The target is a sporulation protein from Clostridia, or possibly one domain of it: MRLYDEILKKLGGGESELAAGARYTVLPGRGGYFQGVKTVSEFSPERVILCFRRAVLEIEGCNFTVEKYCDGDLELSGKILCIKLSEG

The starting binder is a nanobody, numbered sequentially along its chain: QVKLQESGGGLVQPGESLTLSCAVSVRGFTNYVMGWYRQAPGKQREMVASINSVGNTLYLDSVKGRFTVSRDNTKNTVKLQMNSLKPEDTAIYYCNANRYVRGELYEYWGQGTQVTVSS

Here is the predicted structure of the unmutated complex.
Amino acid sequence: MRLYDEILKKLGGGESELAAGARYTVLPGRGGYFQGVKTVSEFSPERVILCFRRAVLEIEGCNFTVEKYCDGDLELSGKILCIKLSEG
Amino acid sequence: QVKLQESGGGLVQPGESLTLSCAVSVRGFTNYVMGWYRQAPGKQREMVASINSVGNTLYLDSVKGRFTVSRDNTKNTVKLQMNSLKPEDTAIYYCNANRYVRGELYEYWGQGTQVTVSS
């Protein structure tokens, strides 16, 4: 059972908060697609920090470039080695 | 007090150039990621260009090769050189400063400057 499915099961009782507003898909060897991005607060070919409404992703890897960033949708190309999620 | 002030907007013809400037009054300017965003009527605001504290840049695909972002850490300014302007570049352009430290986001916006490229 995936985390997303567990969250959906909680909706029956007037749930007022859902996941941190971050959704992403990692494509091995090709990069990732990130939804709900509020801002890009740091970036280099080896590290990208994406801020979401209530969360931050620290993405480590190599050869990062951003192919698109519009309307909260960010397409990152490069090799992703590590993603760390934190909430402030 | 943190203040960002854009300047350099105006009305131009397609193919012409403009340089936007942002004067920034913030402590530790060199530690901020600086950026230019734009918003056209009826559209959501989008990132155009960003430059981080060590000079790495990030561009929207549709402006790559036409726009260049730069910063001067001694004058606390950020510039956006916009070449080969097109009507679809028409928007209010906003300067942005952000820094993420120990789980805290410090983010500031300017008031914006209008860029209009005649159709």

Every structure and outcome here is computed, and none comes from a measurement.

Do N56D, N98F and Y100F make the binder stick better to the target? No, predicted binding gets worse. In the starting design, binder Asn56 in CDR2 rests against target Phe43, while in CDR3 Asn98 meets target Ser41 and Tyr100 meets target Cys51 and Val56. The variant cannot be placed reliably, so its new contacts are unknown and no single substitution takes the blame. The starting design remains the parent, the best design so far, on which the next trial builds.

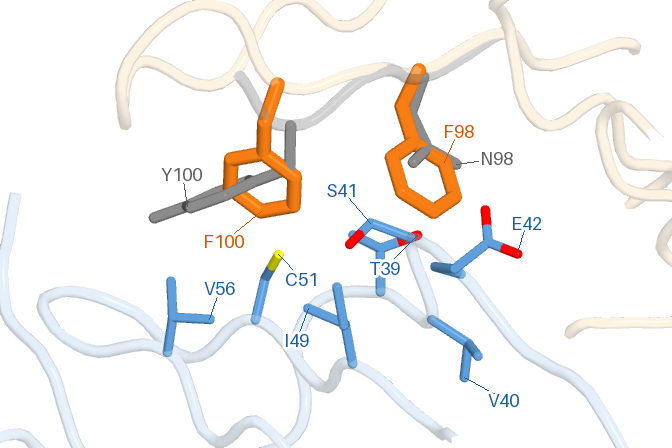
Y100F and N98F are laid onto the parent's pose near target Ser41, Cys51 and Val56, with old side chains gray, new ones orange and target residues blue. Throughout, dashed lines are the polar contacts of just the one model drawn; the text follows the consensus of the predictions, so the two can differ.

Is the binder improved by N31L? It appears so: predicted binding is better. Neither asparagine nor leucine holds a steady target contact at this CDR1 position. Elsewhere, framework Tyr37 now meets target Thr39 and hydrogen bonds to the backbone of target Val40, which framework Met47 also touches. The effect seems indirect, perhaps through the way the loop settles. Leu31 is carried forward.

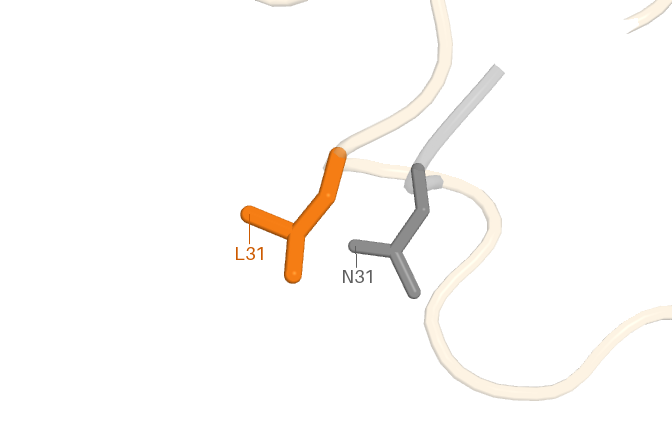
N31L is shown, with no target residue close enough to draw.

Do G28P, N52D and N98Q improve or worsen binding? They are predicted to worsen it greatly, and are dropped. Binder Gly28 in CDR1 has no steady partner, but Asn52 in CDR2 hydrogen bonds to the backbone of target Phe43, and Asn98 in CDR3 to target Thr39 and Ser41. Aspartate lacks asparagine's amide donor, glutamine moves the amide outward, and proline restricts the backbone. Any of these could matter, and the variant gives no dependable pose to inspect.

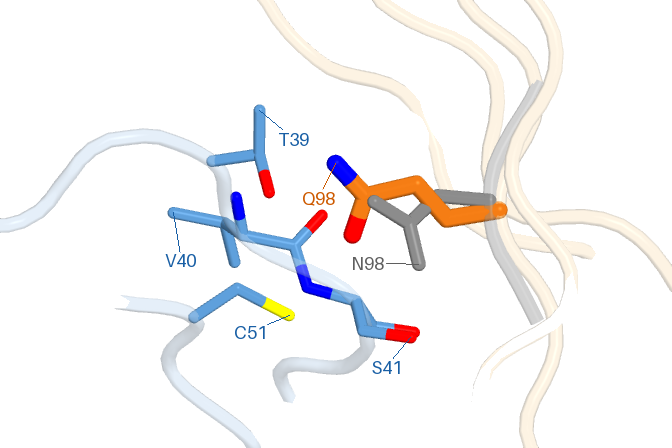
N98Q is laid onto the parent's pose beside target Thr39, Val40, Ser41 and Cys51.

Does G28D help the binder stick? No, predicted binding stays roughly where it was. Like the glycine, the CDR1 aspartate makes no lasting contact with the target. Two hydrogen bonds disappear elsewhere, from binder Asn98 to target Thr39 and from the binder's Tyr100 backbone to target Ser41, apparently at little cost. The parent keeps Gly28.

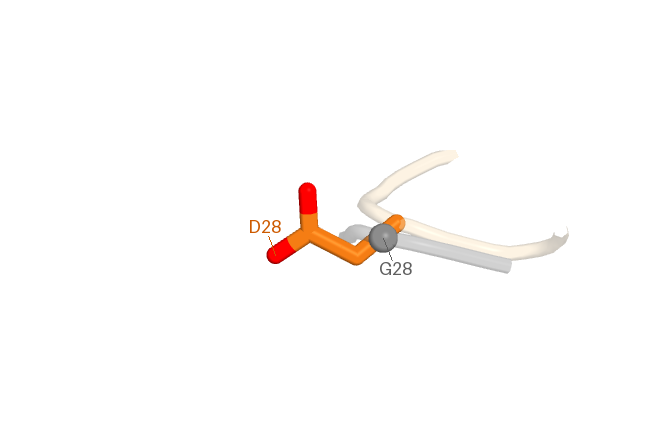
G28D is shown, with no target residue within drawing range.

Is V33A an improvement? It appears not; modelled binding worsens. Val33 in CDR1 touches target Ser41 and Glu42, while the shorter alanine reaches only Ser41. Binder Ser50 and Asn52 also lose their packing against target Phe43, although binder Asp61 gains a contact with target Tyr69. Trimming the valine probably leaves space that its neighbours in this parent do not fill, and the substitution is not kept.

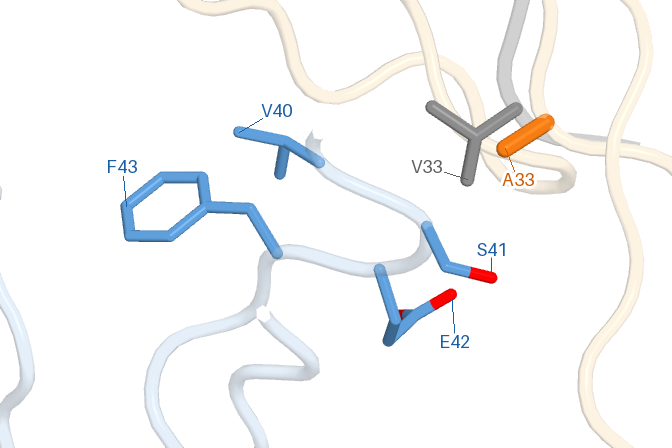
V33A is shown with target Val40, Ser41, Glu42 and Phe43.

Does the combination of V33A, M34L and N52F improve or worsen binding? It improves predicted binding, and all three are carried forward. Binder Phe52 gives up the asparagine's hydrogen bond to the target Phe43 backbone, but spreads its ring across target Val40, Ser41, Glu42 and Phe43. Binder Asn56 now bonds to that backbone instead. In CDR1, Ala33 touches only target Ser41, and position 34 still has no steady contact.

The framework contacts change too: binder Leu60 and Asp61 pick up target Cys70 and Tyr69 respectively, while binder Tyr37 and Met47 release target Val40. Binder Ser50 also leaves target Phe43. Since V33A alone is unfavourable, its value here may lie in making room for the ring, though this trial cannot separate the three substitutions.

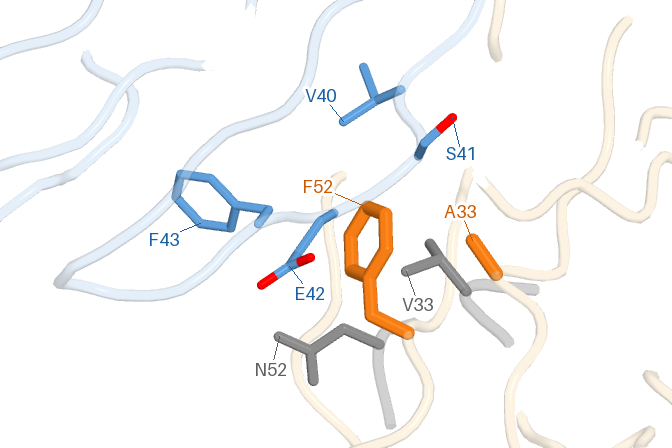
N52F and V33A are shown against target Val40, Ser41, Glu42 and Phe43.

Does F52K make the binder hold on better? No, predicted binding is far worse, and the parent stands. A ring that covers target Val40 through Phe43 gives way to a flexible, charged chain, and no reliable pose emerges. Lysine probably covers this stretch poorly and may pay a price for burying its charge.

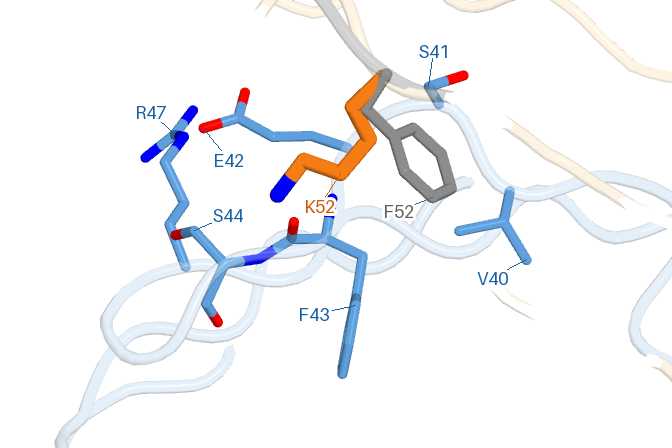
F52K is laid onto the parent's pose near target Val40 through Ser44 and Arg47.

Is the binder improved by N56F, N98H and Y100F? It appears not; computed binding falls sharply, and none is kept. Each of these binder side chains makes a hydrogen bond in the parent: Asn56 to the backbone of target Phe43, Asn98 to target Ser41, and Tyr100 to target Ser86. The tyrosine also lies against target Ile49, Val56 and Glu58. Phenylalanine side chains cannot make such bonds, and histidine presents its polar atoms in a different geometry. Lost hydrogen bonds are a plausible cause, but the variant's position is too uncertain to confirm it.

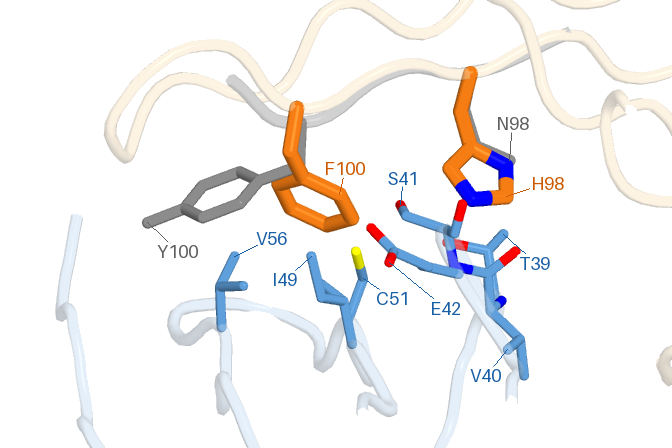
Y100F and N98H are laid onto the parent's pose near target Thr39, Ser41, Ile49, Cys51 and Val56.

Does A33P improve or worsen binding? It worsens predicted binding by a wide margin, so binder Ala33 stays. The alanine sits against target Ser41, whereas the proline variant has no trustworthy placement. Proline is compact, but it removes a backbone NH and limits backbone angles, which may distort this end of CDR1.

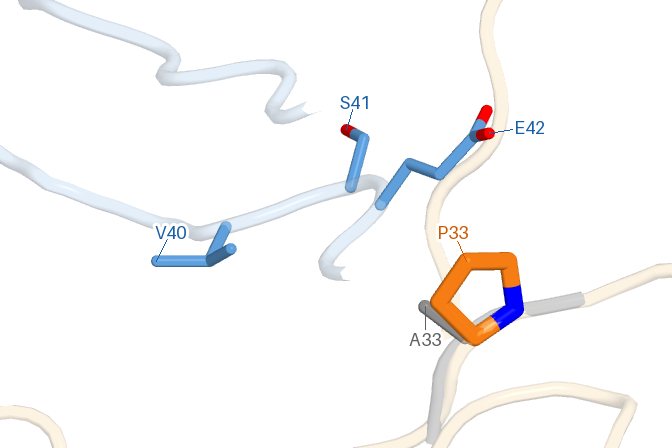
A33P is laid onto the parent's pose beside target Val40, Ser41 and Glu42.

Do L58P, Y59S and Y100I make the binder stick better? No, modelled binding is far worse, and the parent is unchanged. In the parent's CDR2, Leu58 rests on target Val40 and Val66, and Tyr59 only grazes target Tyr69. Proline could bend that strand as well as shrink a hydrophobic contact. In CDR3, isoleucine has neither the ring that lies on target Ile49, Val56 and Glu58 nor the hydroxyl suited to target Ser86. With no dependable pose, the loss cannot be divided among the three.

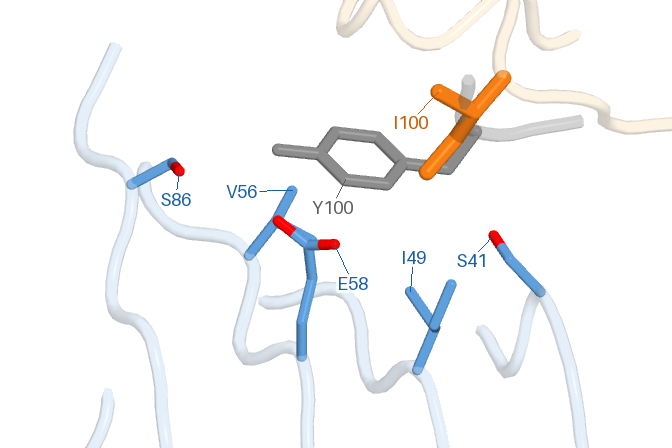
Y100I is laid onto the parent's pose near target Ser41, Ile49, Val56, Glu58 and Ser86.

Is the binder improved by V54G and Y59R? It appears so: predicted binding rises, and both CDR2 substitutions join the parent. Binder position 54 has no lasting target contact as valine or glycine, and Arg59 brushes target Tyr69 as lightly as the tyrosine does. The new contact is nearby, where binder Asn56 now settles against target Phe43. Glycine may let the loop turn more comfortably, but the contacts do not show which substitution is responsible.

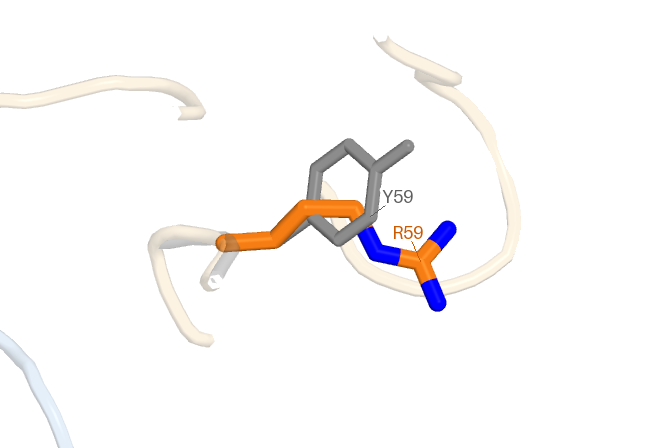
Y59R is shown, with no target residue near enough to draw.

Do A33I and Y100F improve or worsen binding? They are predicted to worsen it greatly, and both are dropped. Binder Ile33 still touches only target Ser41, despite its extra bulk. Binder Phe100 lacks the tyrosine's hydrogen bond to target Ser86, and its ring leaves target Ile49, Val56 and Glu58 for Thr39 and Cys51.

The whole binder shifts. Its Met47 gains a backbone hydrogen bond with target Tyr69, but its Tyr37 loses target Thr39, its Asn56 stops packing against target Phe43, and its Asp61 comes close to the similarly charged target Glu67. Crowding at position 33, the missing hydroxyl at position 100, or both could drive the move.

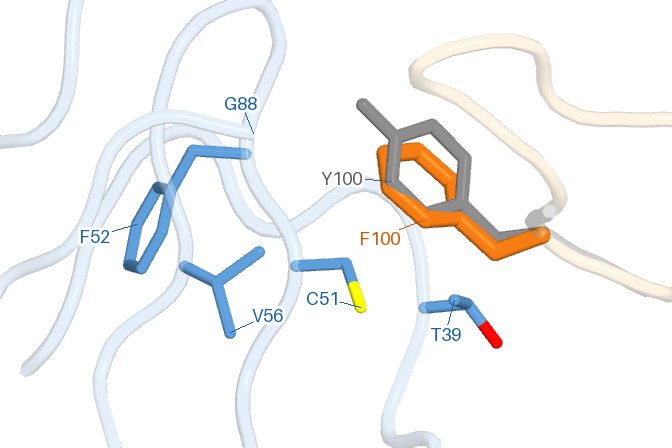
Y100F is shown with the parent laid onto the new pose, near target Thr39, Cys51, Phe52 and Val56.

Does F52N make the binder stick better? No, predicted binding is far worse, and binder Phe52 stays. The restored asparagine hydrogen bonds to target Glu42 and the backbone of target Phe43, but the broad packing across target Val40 through Phe43 is gone. Binder Leu58 gains a contact with target Phe43, while binder Leu60 loses target Cys70. Because only one residue changes, this trial suggests that in this parent the ring's coverage is worth more than the amide's hydrogen bonds.

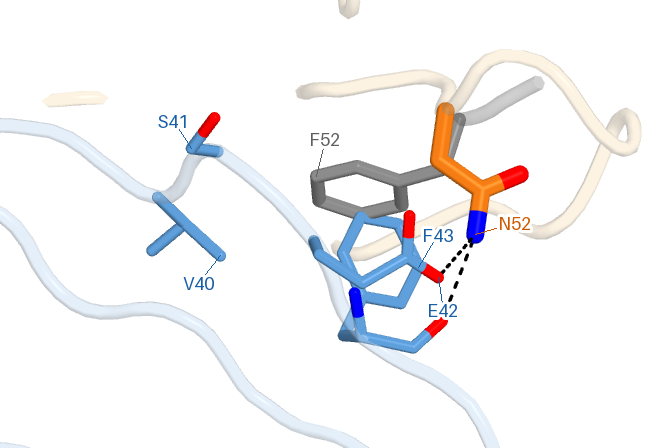
F52N is shown with target Val40, Ser41, Glu42 and Phe43.

Is the binder improved by N56G and Y100G? It appears not; computed binding drops steeply, and the parent stands. Binder Gly56 retains neither the asparagine's hydrogen bond nor its packing with target Phe43. Binder Gly100 only skims target Ser41 and Ile49, in place of the tyrosine's hold on target Ile49, Val56, Glu58 and Ser86. Framework Leu60 and Asp61 also lose packing against target Tyr69, and Asp61 against target Lys68. Removing both side chains seems to loosen the interface well beyond their own sites.

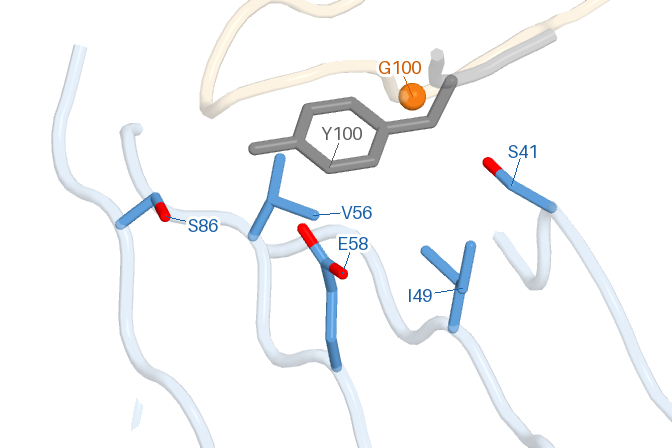
Y100G is shown with target Ser41, Ile49, Val56, Glu58 and Ser86.

Does F52K improve or worsen binding now that the parent carries Gly54 and Arg59? It again makes predicted binding far worse, and is not kept. The ring that spans target Val40 through Phe43 is removed, and the variant cannot be placed with any certainty. Target Glu42 might look like an inviting partner for a positive charge, but nothing here suggests that such a pairing can replace the packing.

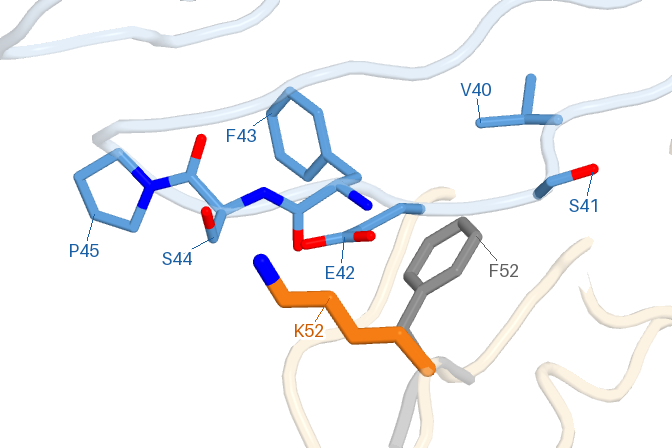
F52K is laid onto the parent's pose along target Val40 through Pro45.

Do A33M and F52Y help the binder stick? No, modelled binding is far worse, and neither is kept. Binder Tyr52 still covers target Val40 through Phe43 and even adds a hydrogen bond to the Val40 backbone. Binder Met33, however, trades the alanine's contact with target Ser41 for a faint touch on target Thr39 and Val40, and the binder takes up a different pose. Two larger side chains may not fit together along this strand, though the trial does not show how tyrosine would fare alone.

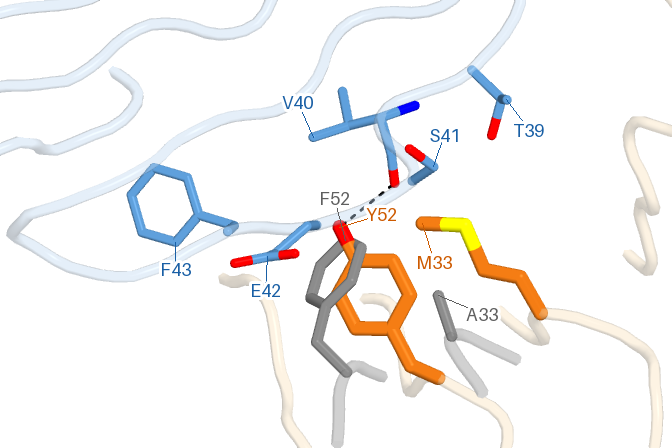
F52Y and A33M are shown with target Thr39 through Phe43.

The best design overall carries N31L, V33A, M34L, N52F, V54G and Y59R. It is predicted to bind far better than the starting nanobody, and its interface is modelled with confidence.

Its sequence is: QVKLQESGGGLVQPGESLTLSCAVSVRGFTLYALGWYRQAPGKQREMVASIFSGGNTLRLDSVKGRFTVSRDNTKNTVKLQMNSLKPEDTAIYYCNANRYVRGELYEYWGQGTQVTVSS

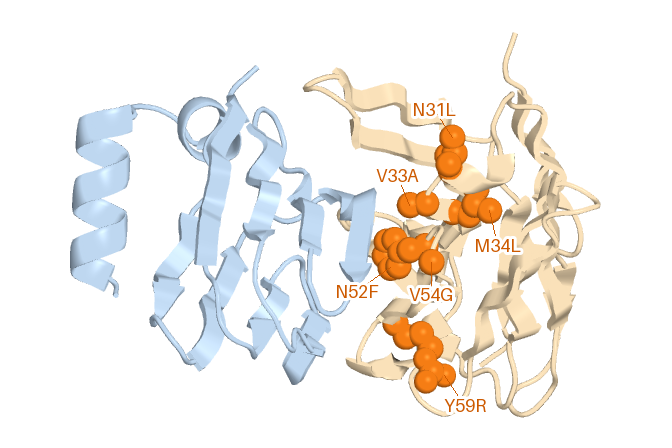
The whole final complex is shown with the target pale blue, the binder pale orange, and the side chains that differ from the start as orange spheres.

What does this target want from a binder? The predictions favour close coverage of its strand from Thr39 to Phe43. The clearest preference is for phenylalanine at binder position 52, where lysine and asparagine both fare far worse. Beside that ring, the predictions favour a small alanine at position 33, although valine does better when position 52 is asparagine, so the two are best chosen together. Asparagines at binder positions 56 and 98 supply hydrogen bonds to the target Phe43 backbone and target Ser41. Tyrosine at position 100 combines packing on target Ile49, Val56 and Glu58 with a hydrogen bond to target Ser86. Every variant that changes position 56, 98 or 100 loses ground, though none tests one of them alone.

The binder's framework also carries part of the modelled interface. Its Met47, Leu60 and Asp61 gather around target Tyr69, and its Tyr37 and Trp109 meet target Thr39, but no trial probes these positions. Leu31 and the pair of Gly54 and Arg59 show that residues with little or no target contact can still improve predicted binding. The predictions argue against charge at position 52 and proline at position 33. Less directly, they also argue against bulk at position 33 beside the ring, and against stripping the hydrogen-bonding groups from positions 56, 98 and 100.